Biochemist: The target is an FHA domain-containing protein from Bradyrhizobium: MIKHSTDGLLFFEGREIRIAAYSVSRTHAQIHAEGMGLLPIEFYITFDGFLTVAKSRLVWRWEDDISVIFERWLDIRQRLVIEDRAGFSRTDF

The starting design is a 90-residue minibinder: SEEEIKEMLKKILKALEESPEKYNKAVDEYFDKAMNKVDKNSEAYRKLRELKEALKRVGKEAGEMEKEEIEVVILVILYLWNSVIKAANQ

In silico complex, binder last:
Amino acid sequence: MIKHSTDGLLFFEGREIRIAAYSVSRTHAQIHAEGMGLLPIEFYITFDGFLTVAKSRLVWRWEDDISVIFERWLDIRQRLVIEDRAGFSRTDF
Amino acid sequence: SEEEIKEMLKKILKALEESPEKYNKAVDEYFDKAMNKVDKNSEAYRKLRELKEALKRVGKEAGEMEKEEIEVVILVILYLWNSVIKAANQ
Repeated sequence: MIKHSTDGLLFFEGREIRIAAYSVSRTHAQIHAEGMGLLPIEFYITFDGFLTVAKSRLVWRWEDDISVIFERWLDIRQRLVIEDRAGFSRTDF
Repeated sequence: SEEEIKEMLKKILKALEESPEKYNKAVDEYFDKAMNKVDKNSEAYRKLRELKEALKRVGKEAGEMEKEEIEVVILVILYLWNSVIKAANQ
């Protein structure tokens, strides 16, 4: 297994934050992101452009790094059928 | 803005609880306002139209969805809406 960072998006009401996730598993991740500011205890994370979304809980934080657990995974691809999905780029988030 | 997305989410979710007609009216209100400010031949206009259609599908499918799933999908659509608006203003 090769360790590497995974790009993602952390979001909740009114905020979206681009993140880099290290040590990602089905239940946990270590996350780095600048400019997070104050975080709620629960939020959402996606690594695949909203095809799947993890309801997540903050476990630990030090400066720009957090550890989270994934409480449940939501597969919402069927609900977000957008014909020109390729026209939405990562820079749009 | 953060406050704008929060207000839109609140109004749309409240309208969904009240009736299909109020839900569709709230969706039309927000999306038609944004679409009237962009060139109808633009990529932004096309993207906003697709997001509007997706949001209306959520209203039709809500009875088959869990509450949290509905809230997440609507929130995602609103963030995509915001992204299109930001790109169009650059």

Where do they meet?

Structural biologist: Binder helices 1, 3 and 4 lie against target strands bearing Phe11, Tyr44, Lys55 and Arg72, and loops bearing Arg79 and Phe88. All structures and outcomes here are predictions, untested by experiment. Each trial mutates the template, meaning the best binder so far.

Biochemist: Are Glu2 to Gln and Arg57 to Glu likely to strengthen binding?

Structural biologist: No, they probably weaken it. Gln2 shifts from target Gly14 to Arg15. Position 57 loses its hydrogen bond to target Val81's backbone, and binder Glu61 its salt bridge to target Arg79.

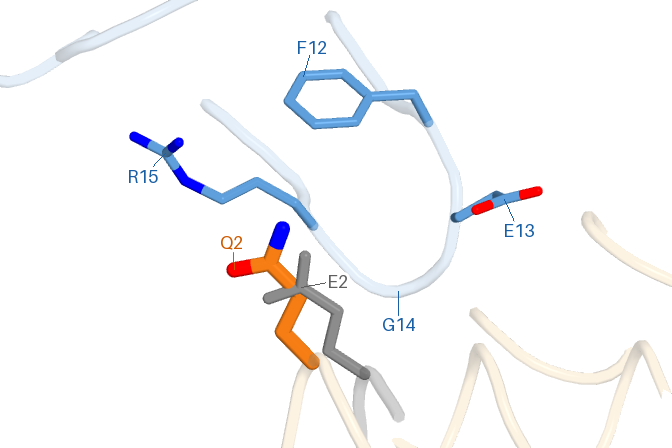
Glu2 to Gln near target Gly14 and Arg15, with the old side chain gray, the new orange and target residues blue. Dashes in these pictures mark polar contacts in a single prediction; only those that persist from model to model count as bonds in the text.

Biochemist: I can only afford improvements. Do Leu9 to Phe and Tyr79 to His qualify?

Structural biologist: They do; predicted binding rises. Phe9 still rests against target Glu13. His79, in helix 4, keeps touching target Phe11 and trades some backbone hydrogen bonds for one to Glu16. Either mutation could be responsible, and both enter the template.

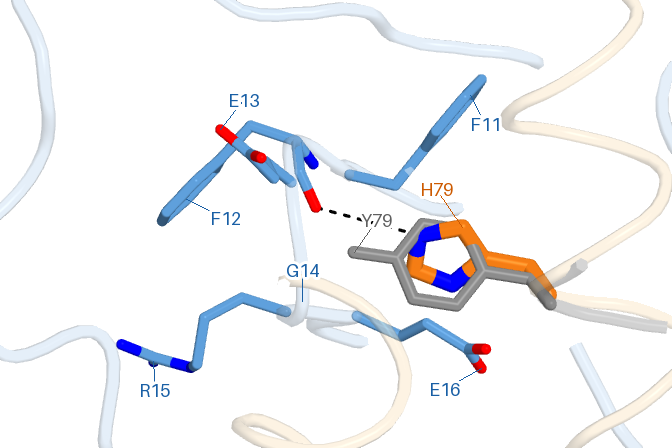
Tyr79 to His beside target Phe11 through Glu16.

Biochemist: Do Lys47 to Ile and Leu75 to Tyr leave binding unchanged?

Structural biologist: No, predicted binding falls sharply. Ile47 still meets target Phe88, but Tyr75 loses leucine's contacts with target Phe12, Glu13 and Tyr44. The ring may be too bulky there.

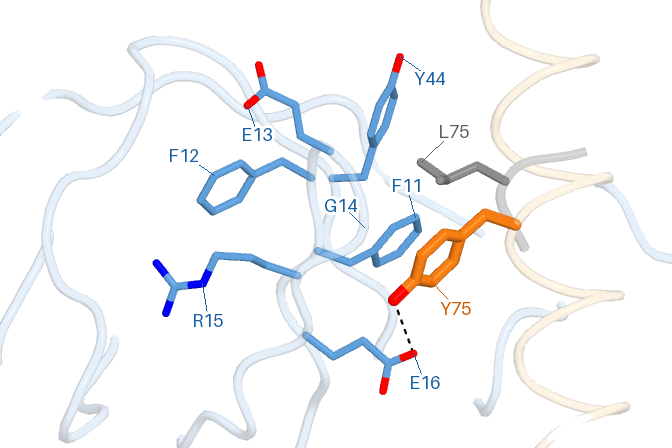
Leu75 to Tyr near target Phe11, Phe12 and Tyr44.

Biochemist: Would Lys10 to Met with Lys47 to Ser be an upgrade?

Structural biologist: More of a wash, in the model. Neither residue at 10 steadily touches the target. Ser47 retains target Phe88 and hydrogen-bonds to Arg85, so lysine seems dispensable here.

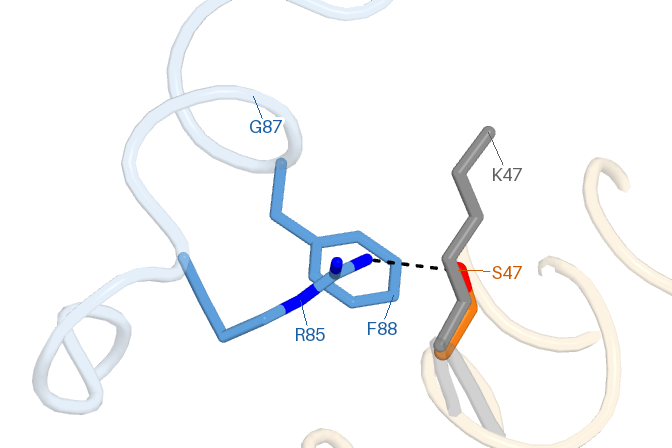
Lys47 to Ser near target Arg85 and Phe88.

Biochemist: How does Glu64 to Ala with Glu68 to Ser compare with the template?

Structural biologist: It is predicted to bind far more weakly. Glu64 only grazed target Arg79, but Glu68, in helix 4, loses salt bridges to target Lys55 and Arg72 and a hydrogen bond to Tyr44.

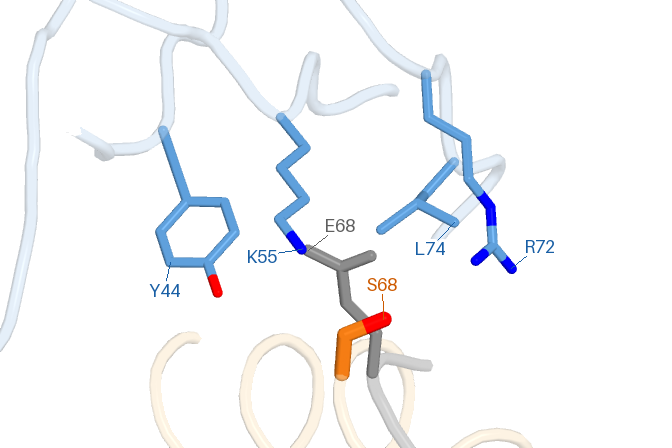
Glu68 to Ser facing target Tyr44, Lys55 and Arg72.

Biochemist: Is Glu68 to Ser alone likely to strengthen binding?

Structural biologist: No, it probably weakens it greatly, so this mutation suffices for a large loss. Serine hydrogen-bonds to target Arg72, but apparently lacks the reach and charge this basic patch needs.

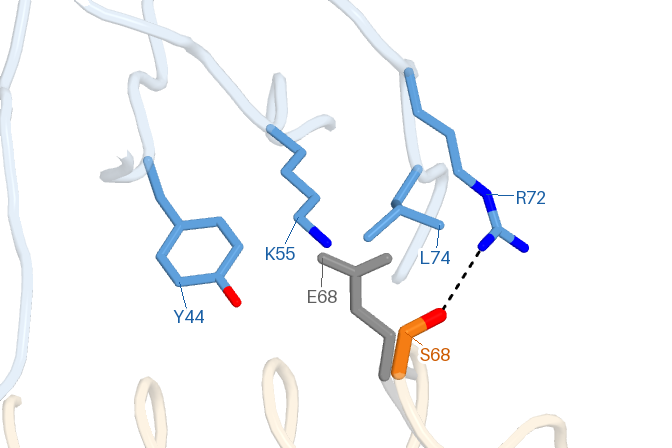
Glu68 to Ser with target Tyr44, Lys55, Arg72 and Leu74.

Biochemist: Do Met65 to Gln and Glu69 to Ala qualify as an improvement?

Structural biologist: They don't; predicted binding drops. Gln65, in the loop before helix 4, hydrogen-bonds to target Arg79, but that arginine loses its salt bridges from binder Glu69 and Glu61. A neutral partner may be poor compensation.

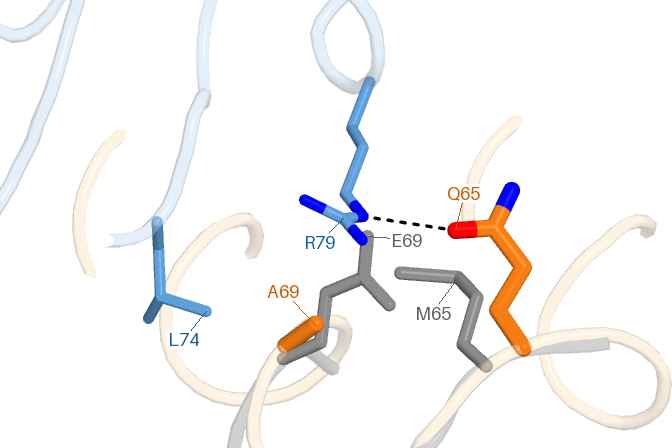
Glu69 to Ala and Met65 to Gln near target Leu74 and Arg79.

Biochemist: Does His79 to Leu leave binding unchanged?

Structural biologist: No, predicted binding goes up, and Leu79 joins the template. It keeps only target Phe11, giving up hydrogen bonds to Phe12's backbone and Glu16. Those bonds may not have repaid the cost of removing water from histidine, whereas leucine readily packs against an aromatic ring.

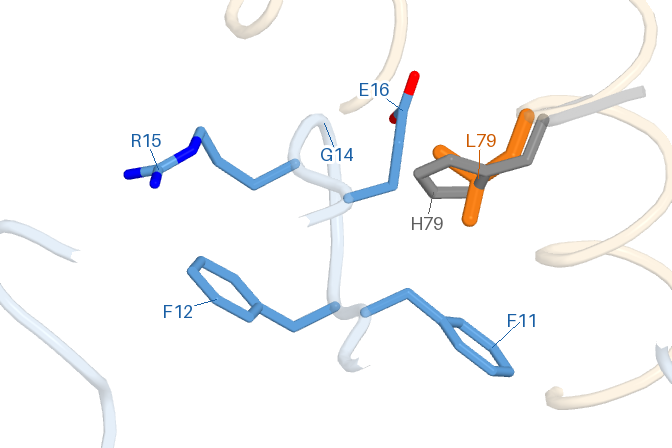
His79 to Leu beside target Phe11, Phe12 and Glu16.

Biochemist: Suppose we combine Glu50 to Met and Val72 to Met. An upgrade?

Structural biologist: No, a large predicted downgrade. Met50 keeps target Ile82 but loses Glu83, while binder Lys47 and Leu51 exchange target Phe88 for Phe93. Met72 adds target Ile76 to valine's partners, Tyr44, Val53 and Leu74, possibly crowding that pocket.

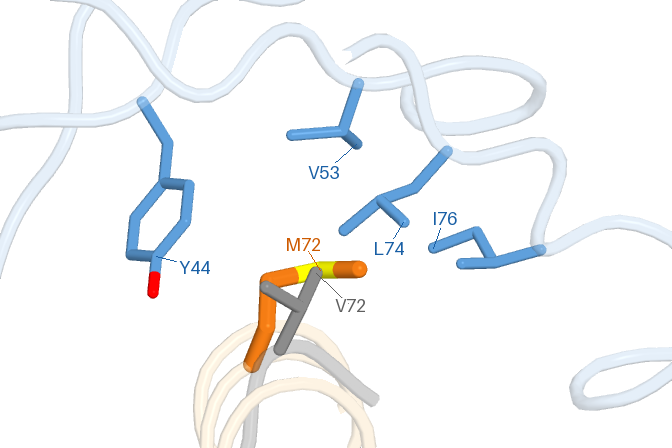
Val72 to Met among target Tyr44, Val53, Leu74 and Ile76.

Biochemist: Describe binding with Arg46 to His and Met65 to Gln.

Structural biologist: It is computed to be much weaker than the template's. Position 46 loses a marginal contact with target Asp84, and Gln65 hydrogen-bonds to target Arg79. These small changes don't explain the drop.

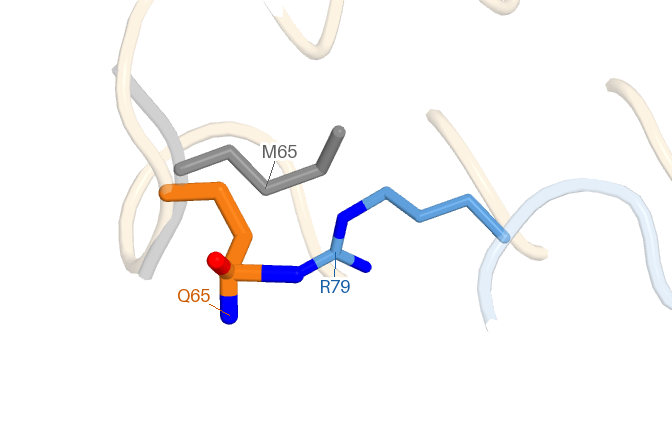
Met65 to Gln beside target Arg79.

Biochemist: Are Arg46 to Phe and Val73 to Ile likely to help?

Structural biologist: No, they probably weaken binding. Phe46 finds no steady partner, and Ile73 touches target Ile76 and Arg79 just as valine did. The cause is unclear.

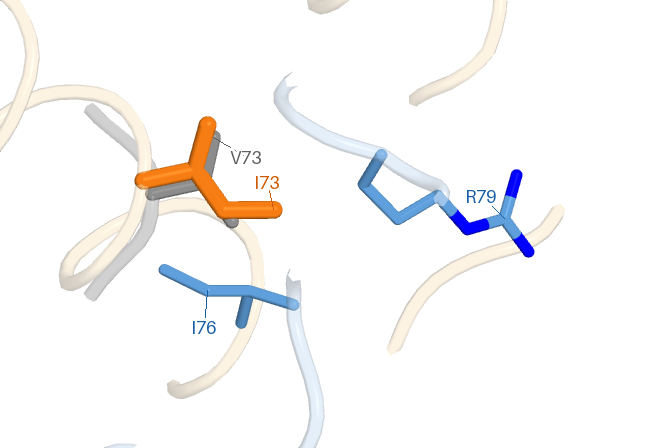
Val73 to Ile against target Ile76 and Arg79.

Biochemist: Does Met65 to Tyr earn a place in my budget?

Structural biologist: It doesn't; predicted binding declines. Tyrosine lies against target Arg79, as methionine did. Rings often stack well on arginine, and the contacts don't reveal why this one costs binding.

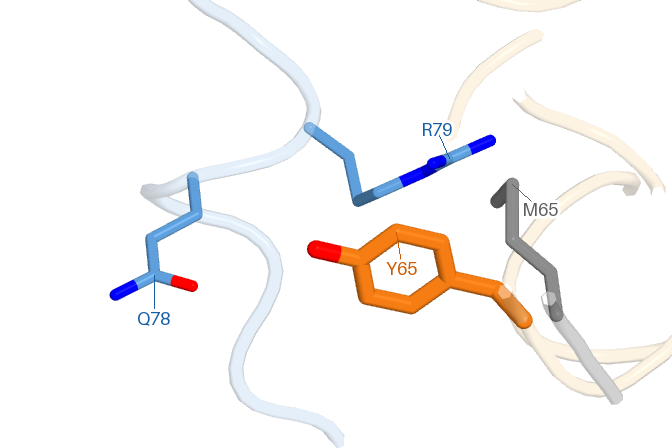
Met65 to Tyr near target Gln78 and Arg79.

Biochemist: Does Val72 to Ile leave binding as it is?

Structural biologist: No, modelled binding goes down. Ile72 keeps target Tyr44, Val53 and Leu74, but binder Glu68 loses its hydrogen bond to Tyr44. Even one extra carbon may overfill this pocket, consistent with the methionine variant.

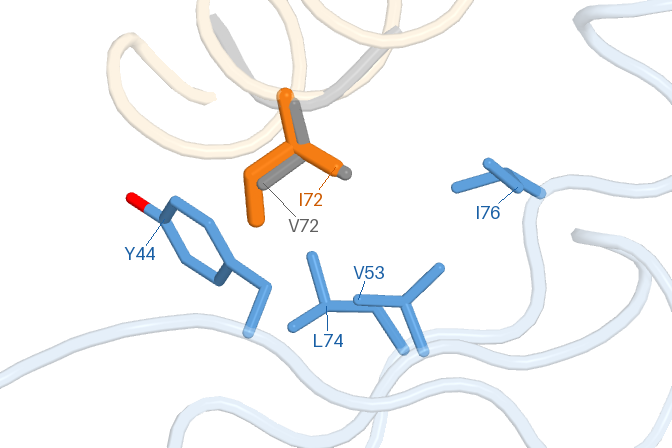
Val72 to Ile among target Tyr44, Val53 and Leu74.

Biochemist: Would Glu50 to Phe with Glu68 to Gln be an upgrade?

Structural biologist: No, a steep predicted downgrade. Phe50 leaves target Ile82 and Glu83 for Ala86 and Phe93. Gln68 loses its bonds to target Tyr44, Lys55 and Arg72. As with serine, missing charge is a plausible cause, though Phe50 may contribute.

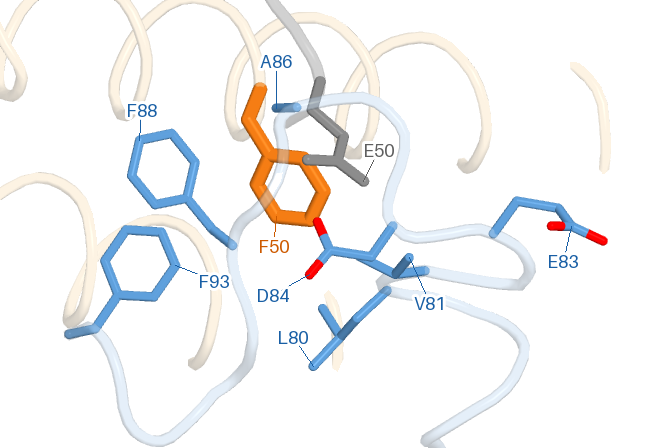
Glu50 to Phe near target Glu83, Ala86 and Phe93.

Biochemist: How does Glu61 to Ser with Val76 to Met bind?

Structural biologist: Far more weakly than the template, by prediction. Ser61 gives up the salt bridge to target Arg79, and the longer Met76 trades target Phe11 for Ile82. Either loss could matter.

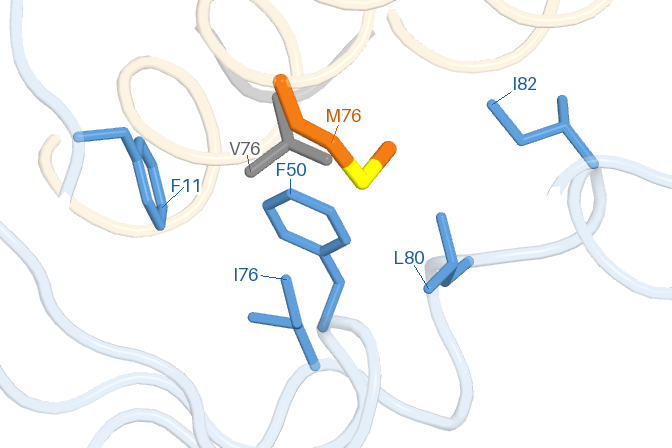
Val76 to Met among target Phe11, Phe50, Leu80 and Ile82.

Biochemist: Are Glu50 to Ile and Ser83 to Arg likely to strengthen binding?

Structural biologist: Yes, likely, and both enter the template. Ile50, in helix 3, removes a negative charge beside target Glu83 and nestles against Ile82, Asp84, Phe88 and Phe93. Arg83 forms a salt bridge with target Glu16 and hydrogen-bonds to Phe93's backbone. Both look chemically suitable, but their contributions aren't separated.

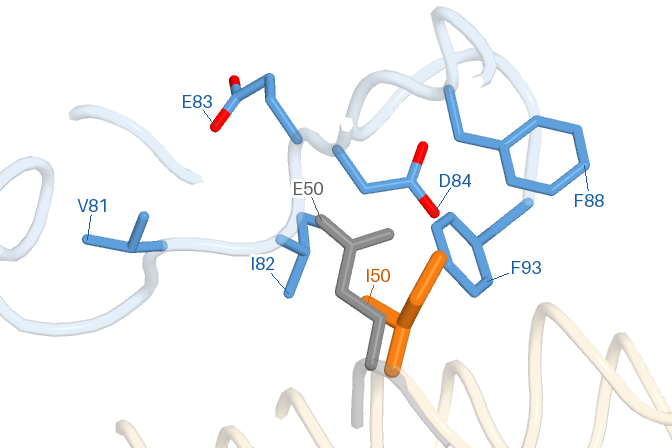
Glu50 to Ile near target Ile82, Glu83, Phe88 and Phe93.

Biochemist: Do Leu51 to Phe and Glu69 to Asp qualify as an improvement?

Structural biologist: They don't; predicted binding falls steeply. Phe51 still meets target Phe93, but Asp69 pairs with target Arg72 instead of Arg79. The shorter acid may not reach its old partner, though the bulkier Phe51 could also matter.

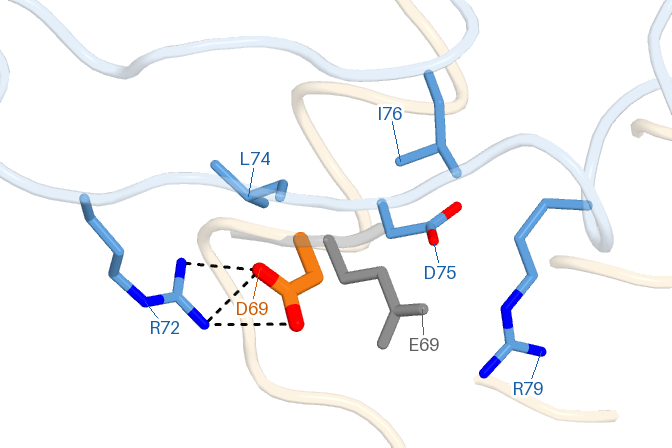
Glu69 to Asp near target Arg72, Leu74 and Arg79.

Biochemist: Does Met65 to Ala leave binding unchanged?

Structural biologist: Yes, essentially, in the model, so the template stays. Alanine only brushes target Arg79, and binder Glu64 loses its bonds to that residue. Methionine's packing apparently adds little, even though tyrosine fared worse.

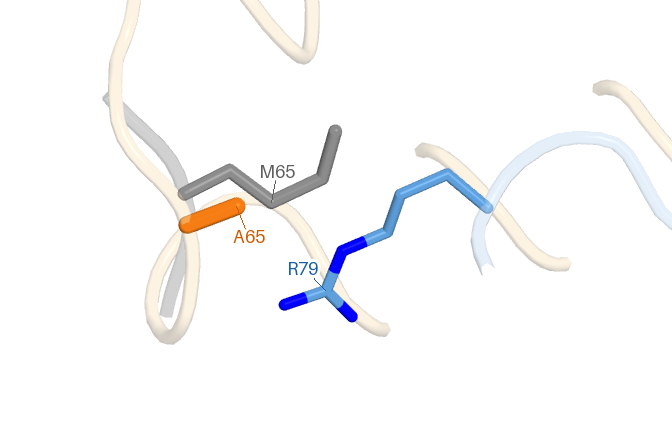
Met65 to Ala beside target Arg79.

Biochemist: Suppose we swap Leu79 to Ile. An upgrade?

Structural biologist: No, a predicted wash, so leucine stays. Isoleucine also rests on target Phe11, suggesting either aliphatic shape serves.

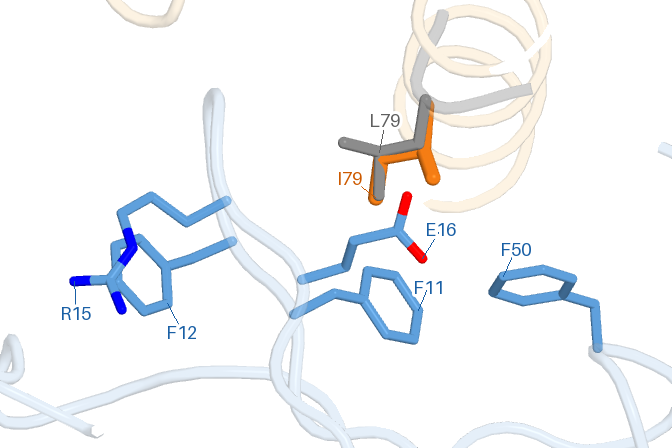
Leu79 to Ile near target Phe11 and Phe50.

Biochemist: Which design comes out best?

Structural biologist: The one carrying Leu9 to Phe, Glu50 to Ile, Tyr79 to Leu and Ser83 to Arg. It is predicted to bind far better than the start, with a confidently modelled interface: SEEEIKEMFKKILKALEESPEKYNKAVDEYFDKAMNKVDKNSEAYRKLRILKEALKRVGKEAGEMEKEEIEVVILVILLLWNRVIKAANQ

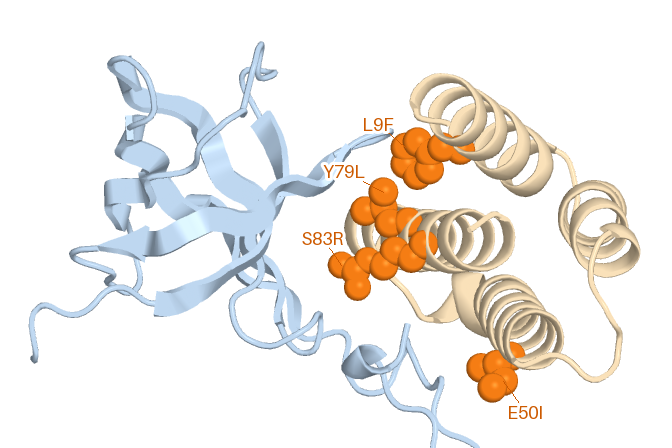
The final complex, target pale blue and binder pale orange, with side chains that differ from the start as orange spheres.

Biochemist: So what does this target want from a binder?

Structural biologist: The predictions favor a hydrophobic helix 4 face flanked by complementary charges. Binder Glu68 has the clearest support, engaging target Lys55, Arg72 and Tyr44. At binder 72, valine suits the pocket around target Val53, and at 79, leucine or isoleucine suits target Phe11.

Paired mutations give less certain support to binder Glu61 and Glu69 facing target Arg79, Leu75 and Val76 against target Phe11, Ile50 against target Phe88 and Phe93, and Arg83 opposite target Glu16.

The models argue against shortening or neutralizing those glutamates, enlarging binder 72, or placing tyrosine at 65, and more tentatively against enlarging 75 or 76 or replacing Arg46.